The target is 1-aminocyclopropane-1-carboxylate deaminase from Verrucomicrobiota: MKRSVCSFFDLENAPLIVQPIALPELKDHQVSLDVVRDDLFHPMIAGNKWWKLKHALIHAEKEGIPRLVTFGGAYSNHILAVAAAGHLFGFETVGIIRGEESRKLNPVLSQARDWGMRLEGISRESYRQKNNSDYLEQLKLDWSLCLIIPQGGSSSFAVQGTCEMTARLQGQYDHFCCSVGTGGTMAGMVLGATSNTEVQGFSALKNGDFLVSEIHRLLKGYEVSDRHWSIQTEFHMGGYARSNAALRSFCEHFQASQKLDLDLVYTGKMFFGILELVRRGFYKKGAKIAAWHTGNAHGEACARSGRYSLEKI

The starting design is a 63-residue minibinder: MSKLIDLFEEFRDAYEEYKGDDYFDPDFKNFFSVFLKAMEKAFENGDPEELYEIMLDLLDLLY

Backbone model:
């Protein structure tokens, strides 16, 4: 039986899963760290993707729209999340995939297809039209009775959902921390925070300063003058997907002691950076930190197809 | 040097180092190489919007 979107999100309105971290350096510096376990939100897709989709899905259900049409690259987590929504809630789904090489399936596209998504690989030139109004009008004619969801889930619905996620913790923390990929989750966190909470995004990139411009772009049109946020660019460990012995050792100890999984690309670097900032006294005595674990990205993410298949076991 | 070129070089350098790293499975390495080839083509075509879009797709990959 296909589950109602409204029922799904009402049942999932239970408090966020928050896991306190117990480490000597936190006690020594009188700082508390809680991890928001969005990675545990749902077995099929990590929680930040569900929050981005929430209001688009609710809108589609309320309006009786049976089909979701969206855009993404060949390895897009957004594509996978929309496919999961189709499987779980009974929407027809179409993924317009950037590049003709995407006609060769990979684990992400294969899982999306297995969840019932129709995959339409198009040229990179055609893909550039994804924001063109004439193209979108033609797309609605080609896929009648559809809701078009922009690439990466970047829409007013996505910002609304991630803002609501963050707002559940308003007033409880001095700092919100997240790993930053494209900046969408961080943008929603900035909107959902109060003026008394600093939002820190941790860049996995050596050359991550452009993320500041991306956050400004995503927040364009919102009232954010009273928000405090920053991008931490120090803890990239040599650059995207690079690591070192210190990061690997840290992740091994953190995973064993706190019983959660990290990756060497995003989440491991974020937590490494948070604890380094604690040791440096960056956070004042009595500071309360909430860090979002939104899932892991490396090769385990391809193996995550098995994790996202657990619902079928 | 433009920030976009610095980013492109960062991804290329990362791939050259980690392609021999057993931490990353072969499928992950393969798709990263696909993104790099697409970035190289966009760079050769003088298409900074395409190059940037591919980089954002890679950063969104499985995260």

The binder has three helices. The first lies along target Leu205 to Phe210 and Gly239 to Arg242, and the second meets target Tyr75 and His298. The third runs from a basic patch around target Arg98 and Arg124 toward Ser179 and Tyr266. All structures and binding outcomes here are computed rather than measured. Each round modifies the best design so far, called the parent.

Round 1 tests V34F/L56Y. Binder Val34 in helix 2 touches target Glu101, and binder Leu56 in helix 3 touches target Thr182. Computationally, the variant binds more favorably than the parent. Phe34 rests against target Tyr75 and Pro107, while Tyr56 stays on target Thr182 and adds a hydrogen bond to Ser154. The larger rings plausibly cover more surface, although the binder also shifts and neither substitution is tested alone. Both are carried forward.

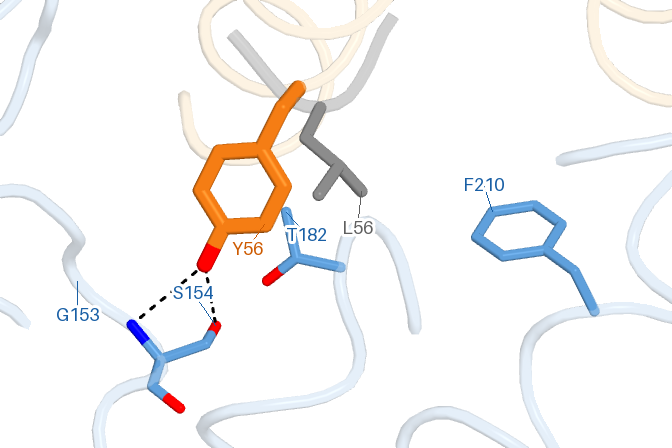
L56Y is shown with target Gly153, Ser154, Thr182 and Phe210, with the old side chain in gray, the new one in orange and target residues in blue. Here and below, any dashes link polar atoms that lie close in one sampled model; the text follows the consensus of the predictions, so the two can differ.

Round 2 introduces F31Q/F35Y/L58A. In the parent, Phe31 has no stable partner, Phe35 touches target Tyr75, and Leu58 touches target Tyr240. Predicted recognition of the target is far poorer. Gln31 and Tyr35 both meet target Tyr75, and Ala58 makes only a backbone hydrogen bond to target Tyr240. The binder moves, and its Asp27 loses a salt bridge to target Arg307. Reduced hydrophobic bulk may contribute, and the parent stands.

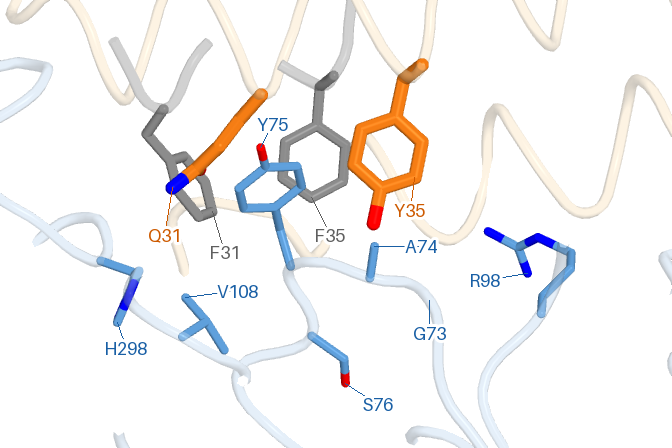
F31Q and F35Y are shown with target Tyr75, Ser76, Arg98, Val108 and His298.

Round 3 combines F35Y/E53D. Binder Phe35 lies on target Tyr75, and binder Glu53 in helix 3 forms salt bridges with target Arg98 and Lys130. In short, binding is expected to be worse. Tyr35 adds a hydrogen bond to the backbone of target Tyr75, but the shorter Asp53 only grazes target Arg98. Either the lost charge pairs or the added hydroxyl could be responsible, and the pair is dropped.

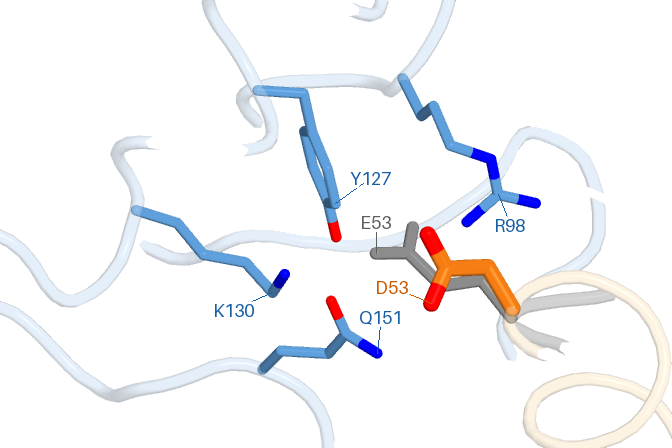
E53D is shown with target Arg98, Tyr127, Lys130 and Gln151.

Round 4 tests F31Q alone, replacing a helix 2 phenylalanine that has no persistent target contact. The substitution is classed as affinity-reducing in the prediction and is not kept. Gln31 reaches target Tyr75, but the binder shifts and loses contacts with target Val265, His298 and Arg307. Phe31 may therefore help position the helix. The larger loss in round 2 suggests a further cost from F35Y, L58A or both.

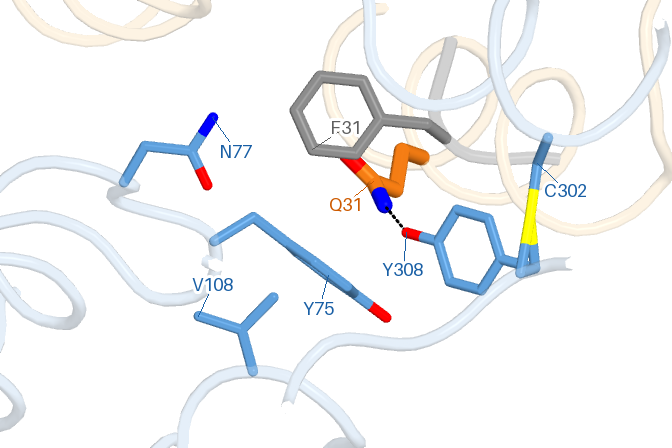
F31Q is shown with target Tyr75, Asn77, Val108, Cys302 and Tyr308.

Round 5 makes L7A in helix 1, where Leu7 sits against target Leu205, Asn207 and Phe210. With L7A in place, modelled engagement is far worse than the parent's. Ala7 holds none of these contacts, probably because a methyl group cannot reach this largely hydrophobic patch. Leucine stays.

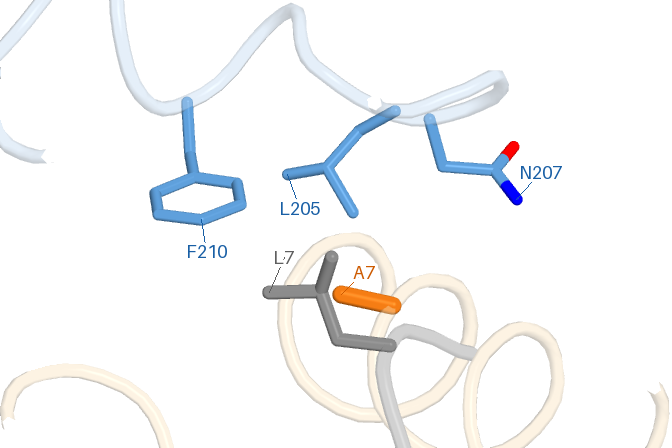
L7A is shown with target Leu205, Asn207 and Phe210.

Round 6 makes D25S in the loop before helix 2, where Asp25 touches target His298. This form is predicted to perform worse than the parent and is set aside. Ser25 finds no lasting partner, and the salt bridge from binder Asp27 to target Arg307 disappears. The aspartate may help seat the start of helix 2.

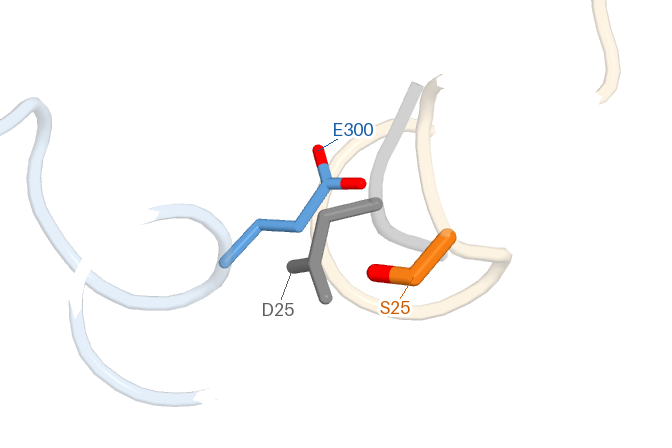
D25S is shown with target Glu300, with the old binder superimposed on the new pose.

Round 7 tests E10Q/E17Q/E53D. Binder Glu10 hydrogen-bonds to target Asn207 and the backbones of Lys206 and Tyr240. Binder Glu17 pairs with target Arg242, and Glu53 with target Arg98 and Lys130. Computed binding compares favorably with the parent's, and all three are carried forward. Gln10 keeps the bonds to target Lys206 and Tyr240, Gln17 bonds to the backbone of target Ser243, and Asp53 retains the bridge to target Lys130. Amides both donate and accept hydrogen bonds and cost less to bury than carboxylates, which may suit exposed backbone. No single substitution can be credited, and E53D also appeared in a losing pair.

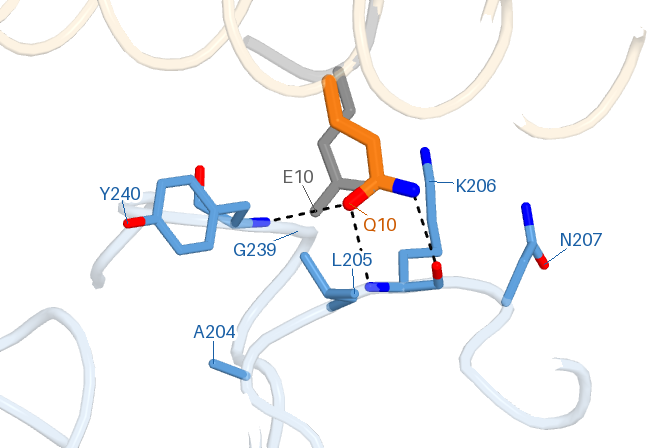
E10Q is shown with target Leu205, Lys206, Asn207, Gly239 and Tyr240.

Round 8 introduces D21Q/E50I. Binder Asp21, in the first loop, forms a salt bridge with target Arg248, as Glu50 in helix 3 does with target Arg124. Modelled recognition is far poorer, and the parent remains. Gln21 has no regular contact, while Ile50 leans on target Arg98 and Arg124 without offsetting their charge. The lost salt bridges are the likely cause, though their shares are unknown.

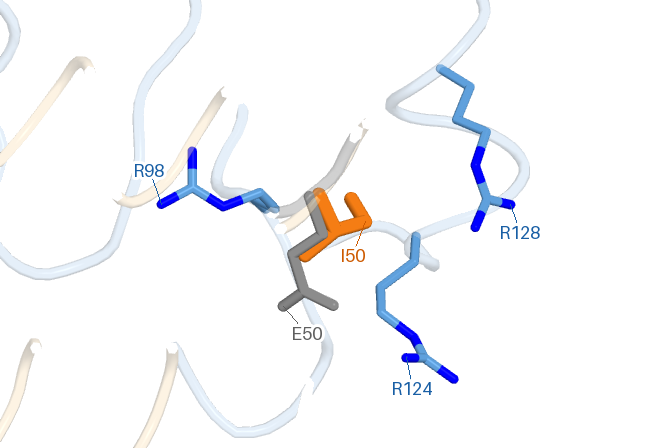
E50I is shown with target Arg98, Arg124 and Arg128.

Round 9 makes L59M in helix 3. Leu59 contacts target Gly181, Leu205 and Tyr240, and its backbone bonds to target Tyr266. The prediction, in brief, is better binding. Met59 preserves these contacts and adds target Thr182, suggesting that a longer, flexible chain fits this space more closely. Elsewhere, binder Ala38 and Ile54 settle against target Tyr75. This variant becomes the parent.

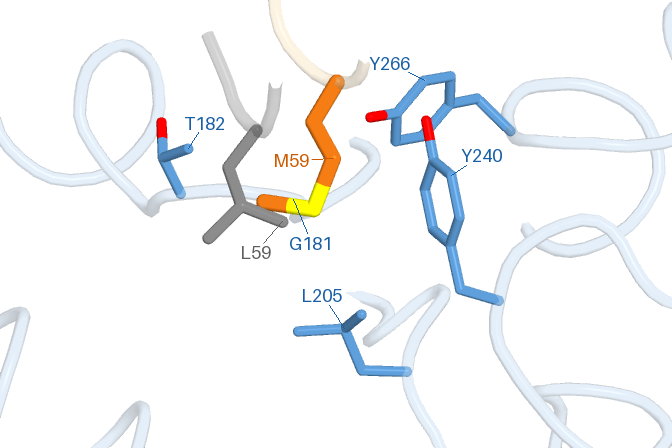
L59M is shown with target Gly181, Thr182, Leu205, Tyr240 and Tyr266.

Round 10 tests F28Y/F35Y/Y63M. Binder Phe28 touches target His298 and Ala301, and Phe35 touches target Tyr75. The binder's terminal Tyr63 lies among target Asn48, Ser179, Thr185, Tyr266 and Thr294, bonding to the Ser179 backbone. The combination is predicted to be affinity-reducing and is discarded. Tyr35 stays on target Tyr75, but in a shifted pose Tyr28 merely brushes target Ala303 and Arg304. Met63 loses the bond to target Ser179 and some packing. Poorer fit at 28 or 63 could explain the decline.

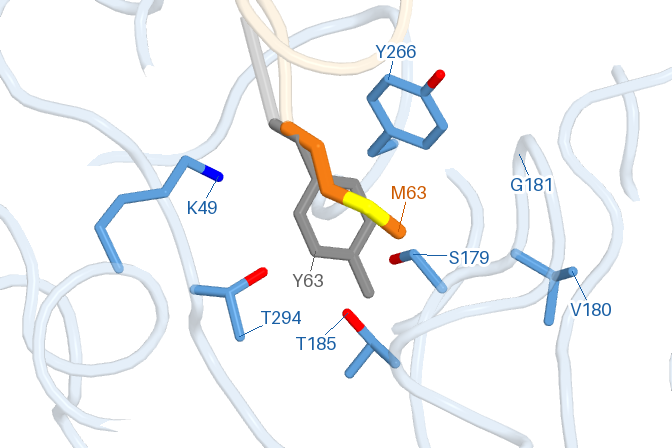
Y63M is shown with target Lys49, Ser179, Thr185, Tyr266 and Thr294.

Round 11 introduces F34W/K41I/L58S. Binder Phe34 now contacts target Pro107, Tyr308 and Ile313, binder Lys41 has no steady partner, and Leu58 skims target Tyr240. With these in place, predicted engagement is far worse, and none is kept. Trp34 trades the phenylalanine's partners for target Tyr75, Ile41 remains unengaged, and Ser58 bonds through its backbone to target Tyr240. The indole may be too bulky, or serine may weaken packing around helix 3.

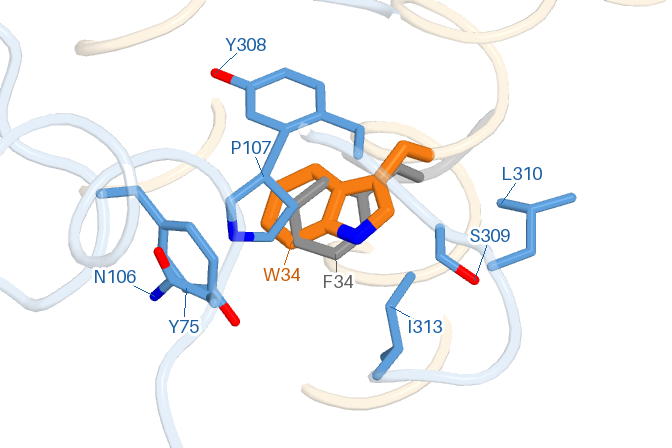
F34W is shown with target Tyr75, Pro107, Tyr308 and Ile313.

Round 12 combines F28Y/A38E in helix 2. Phe28 rests on target His298 and Ala301, and Ala38 on target Tyr75. In the model, this form performs far worse than the parent, which is retained. The binder shifts, and Tyr28 keeps only target His298. Glu38 pairs with target Arg124 but lies close to target Glu101. Repulsion between the acids may outweigh the new bridge, although the hydroxyl at 28 could also contribute.

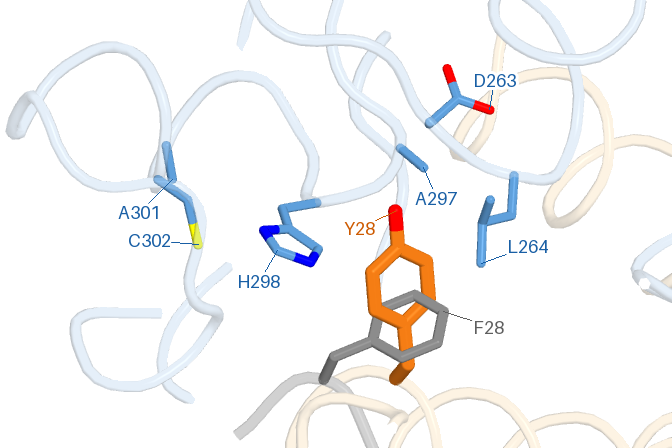
F28Y is shown with target Leu264, Ala297, His298, Ala301 and Cys302.

Round 13 applies D25S to the current parent, whose Asp25 touches target Cys302. Computationally, it binds less favorably and is rejected. Ser25 again lacks a stable contact, and binder Asp27 and Phe28 lose interactions with target Cys302, Ser305 and Ala301. This fits a role for aspartate in positioning its neighbors.

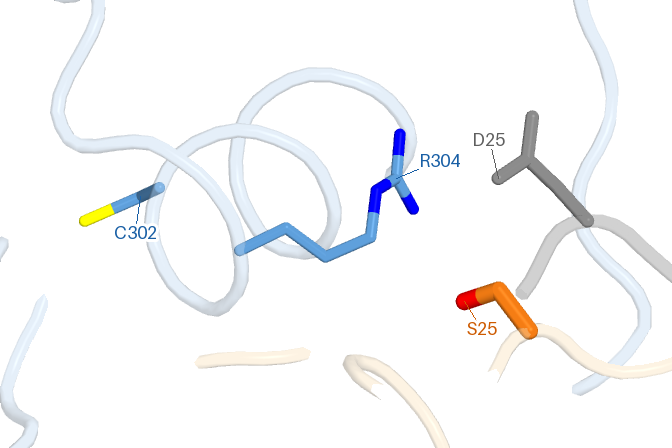
D25S is shown with target Cys302 and Arg304.

Round 14 tests L62A/Y63M. Binder Leu62 touches target Ala297, and Tyr63 occupies the site around target Ser179 and Tyr266. Predicted recognition is far poorer, so the parent stands. As the binder repositions, Ala62 meets target Asn296 and Ala297, and both new residues form backbone hydrogen bonds. Met63 still lies on target Ser179 and Tyr266 but misses Thr185. The backbone bonds apparently cannot replace the larger side chains.

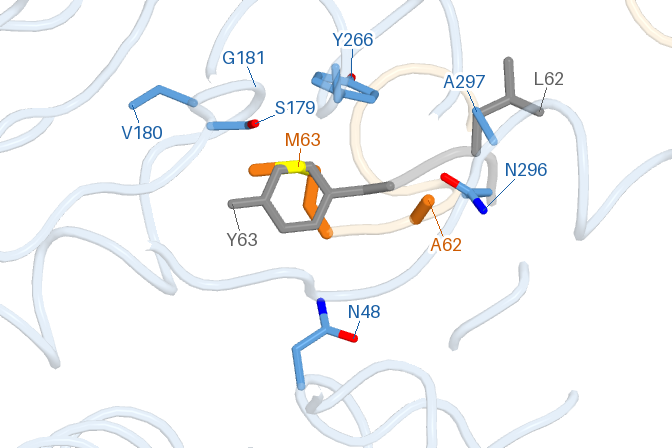
L62A and Y63M are shown with target Asn48, Ser179, Tyr266, Asn296 and Ala297.

Round 15 introduces F31Q/Y63M. Binder Phe31 now lies against target Ala301, Arg304 and Ser305, while Tyr63 holds its site by target Ser179. The pair is classed as strongly affinity-reducing in the model and is not adopted. Gln31 turns to target Tyr75, and Met63 touches target Ser179, Val180 and Tyr266 without the tyrosine's hydrogen bonds. Removing both rings probably loosens separate parts of the interface.

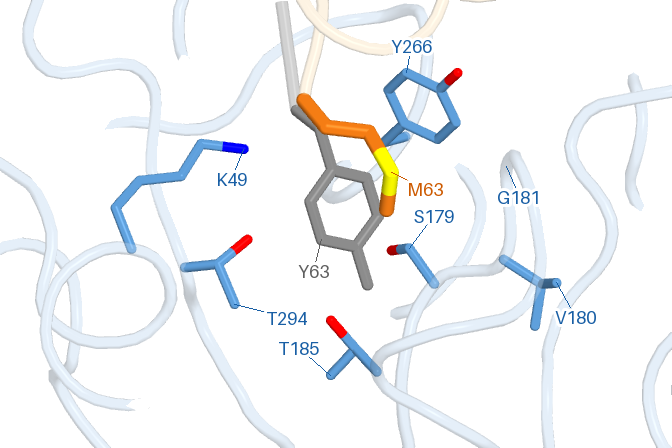
Y63M is shown with target Ser179, Val180, Thr185, Tyr266 and Thr294.

The best design comes from round 9, carries E10Q/E17Q/V34F/E53D/L56Y/L59M, and is predicted to bind far better than the start: MSKLIDLFEQFRDAYEQYKGDDYFDPDFKNFFSFFLKAMEKAFENGDPEELYDIMYDLMDLLY

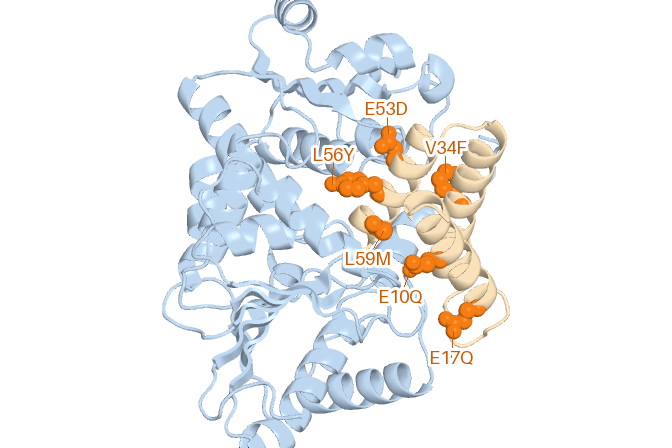
The final complex is shown with the target in pale blue, the binder in pale orange and side chains that differ from the start as orange spheres.

The predictions favor a binder with well-fitted hydrophobic side chains on all three helices. Single substitutions give the clearest support for leucine at 7 against target Leu205, methionine at 59 among target Thr182, Leu205 and Tyr240, phenylalanine at 31, and aspartate at loop position 25.

Combined substitutions point less directly to phenylalanine at 34 near target Pro107, tyrosine at 56 on target Thr182, and tyrosine at 63 by target Ser179 and Tyr266. They also favor glutamines at 10 and 17, which face target backbone, and acids at 21 and 50, which face target arginines. Evidence at 53 is mixed.

The predictions disfavor alanine at 7, serine at 25 and glutamine at 31. Tyrosine at 28 or 35, tryptophan at 34, glutamate at 38, small residues at 58 or 62, and methionine at 63 also warrant caution, since each appears only in losing combinations, though none is tested alone.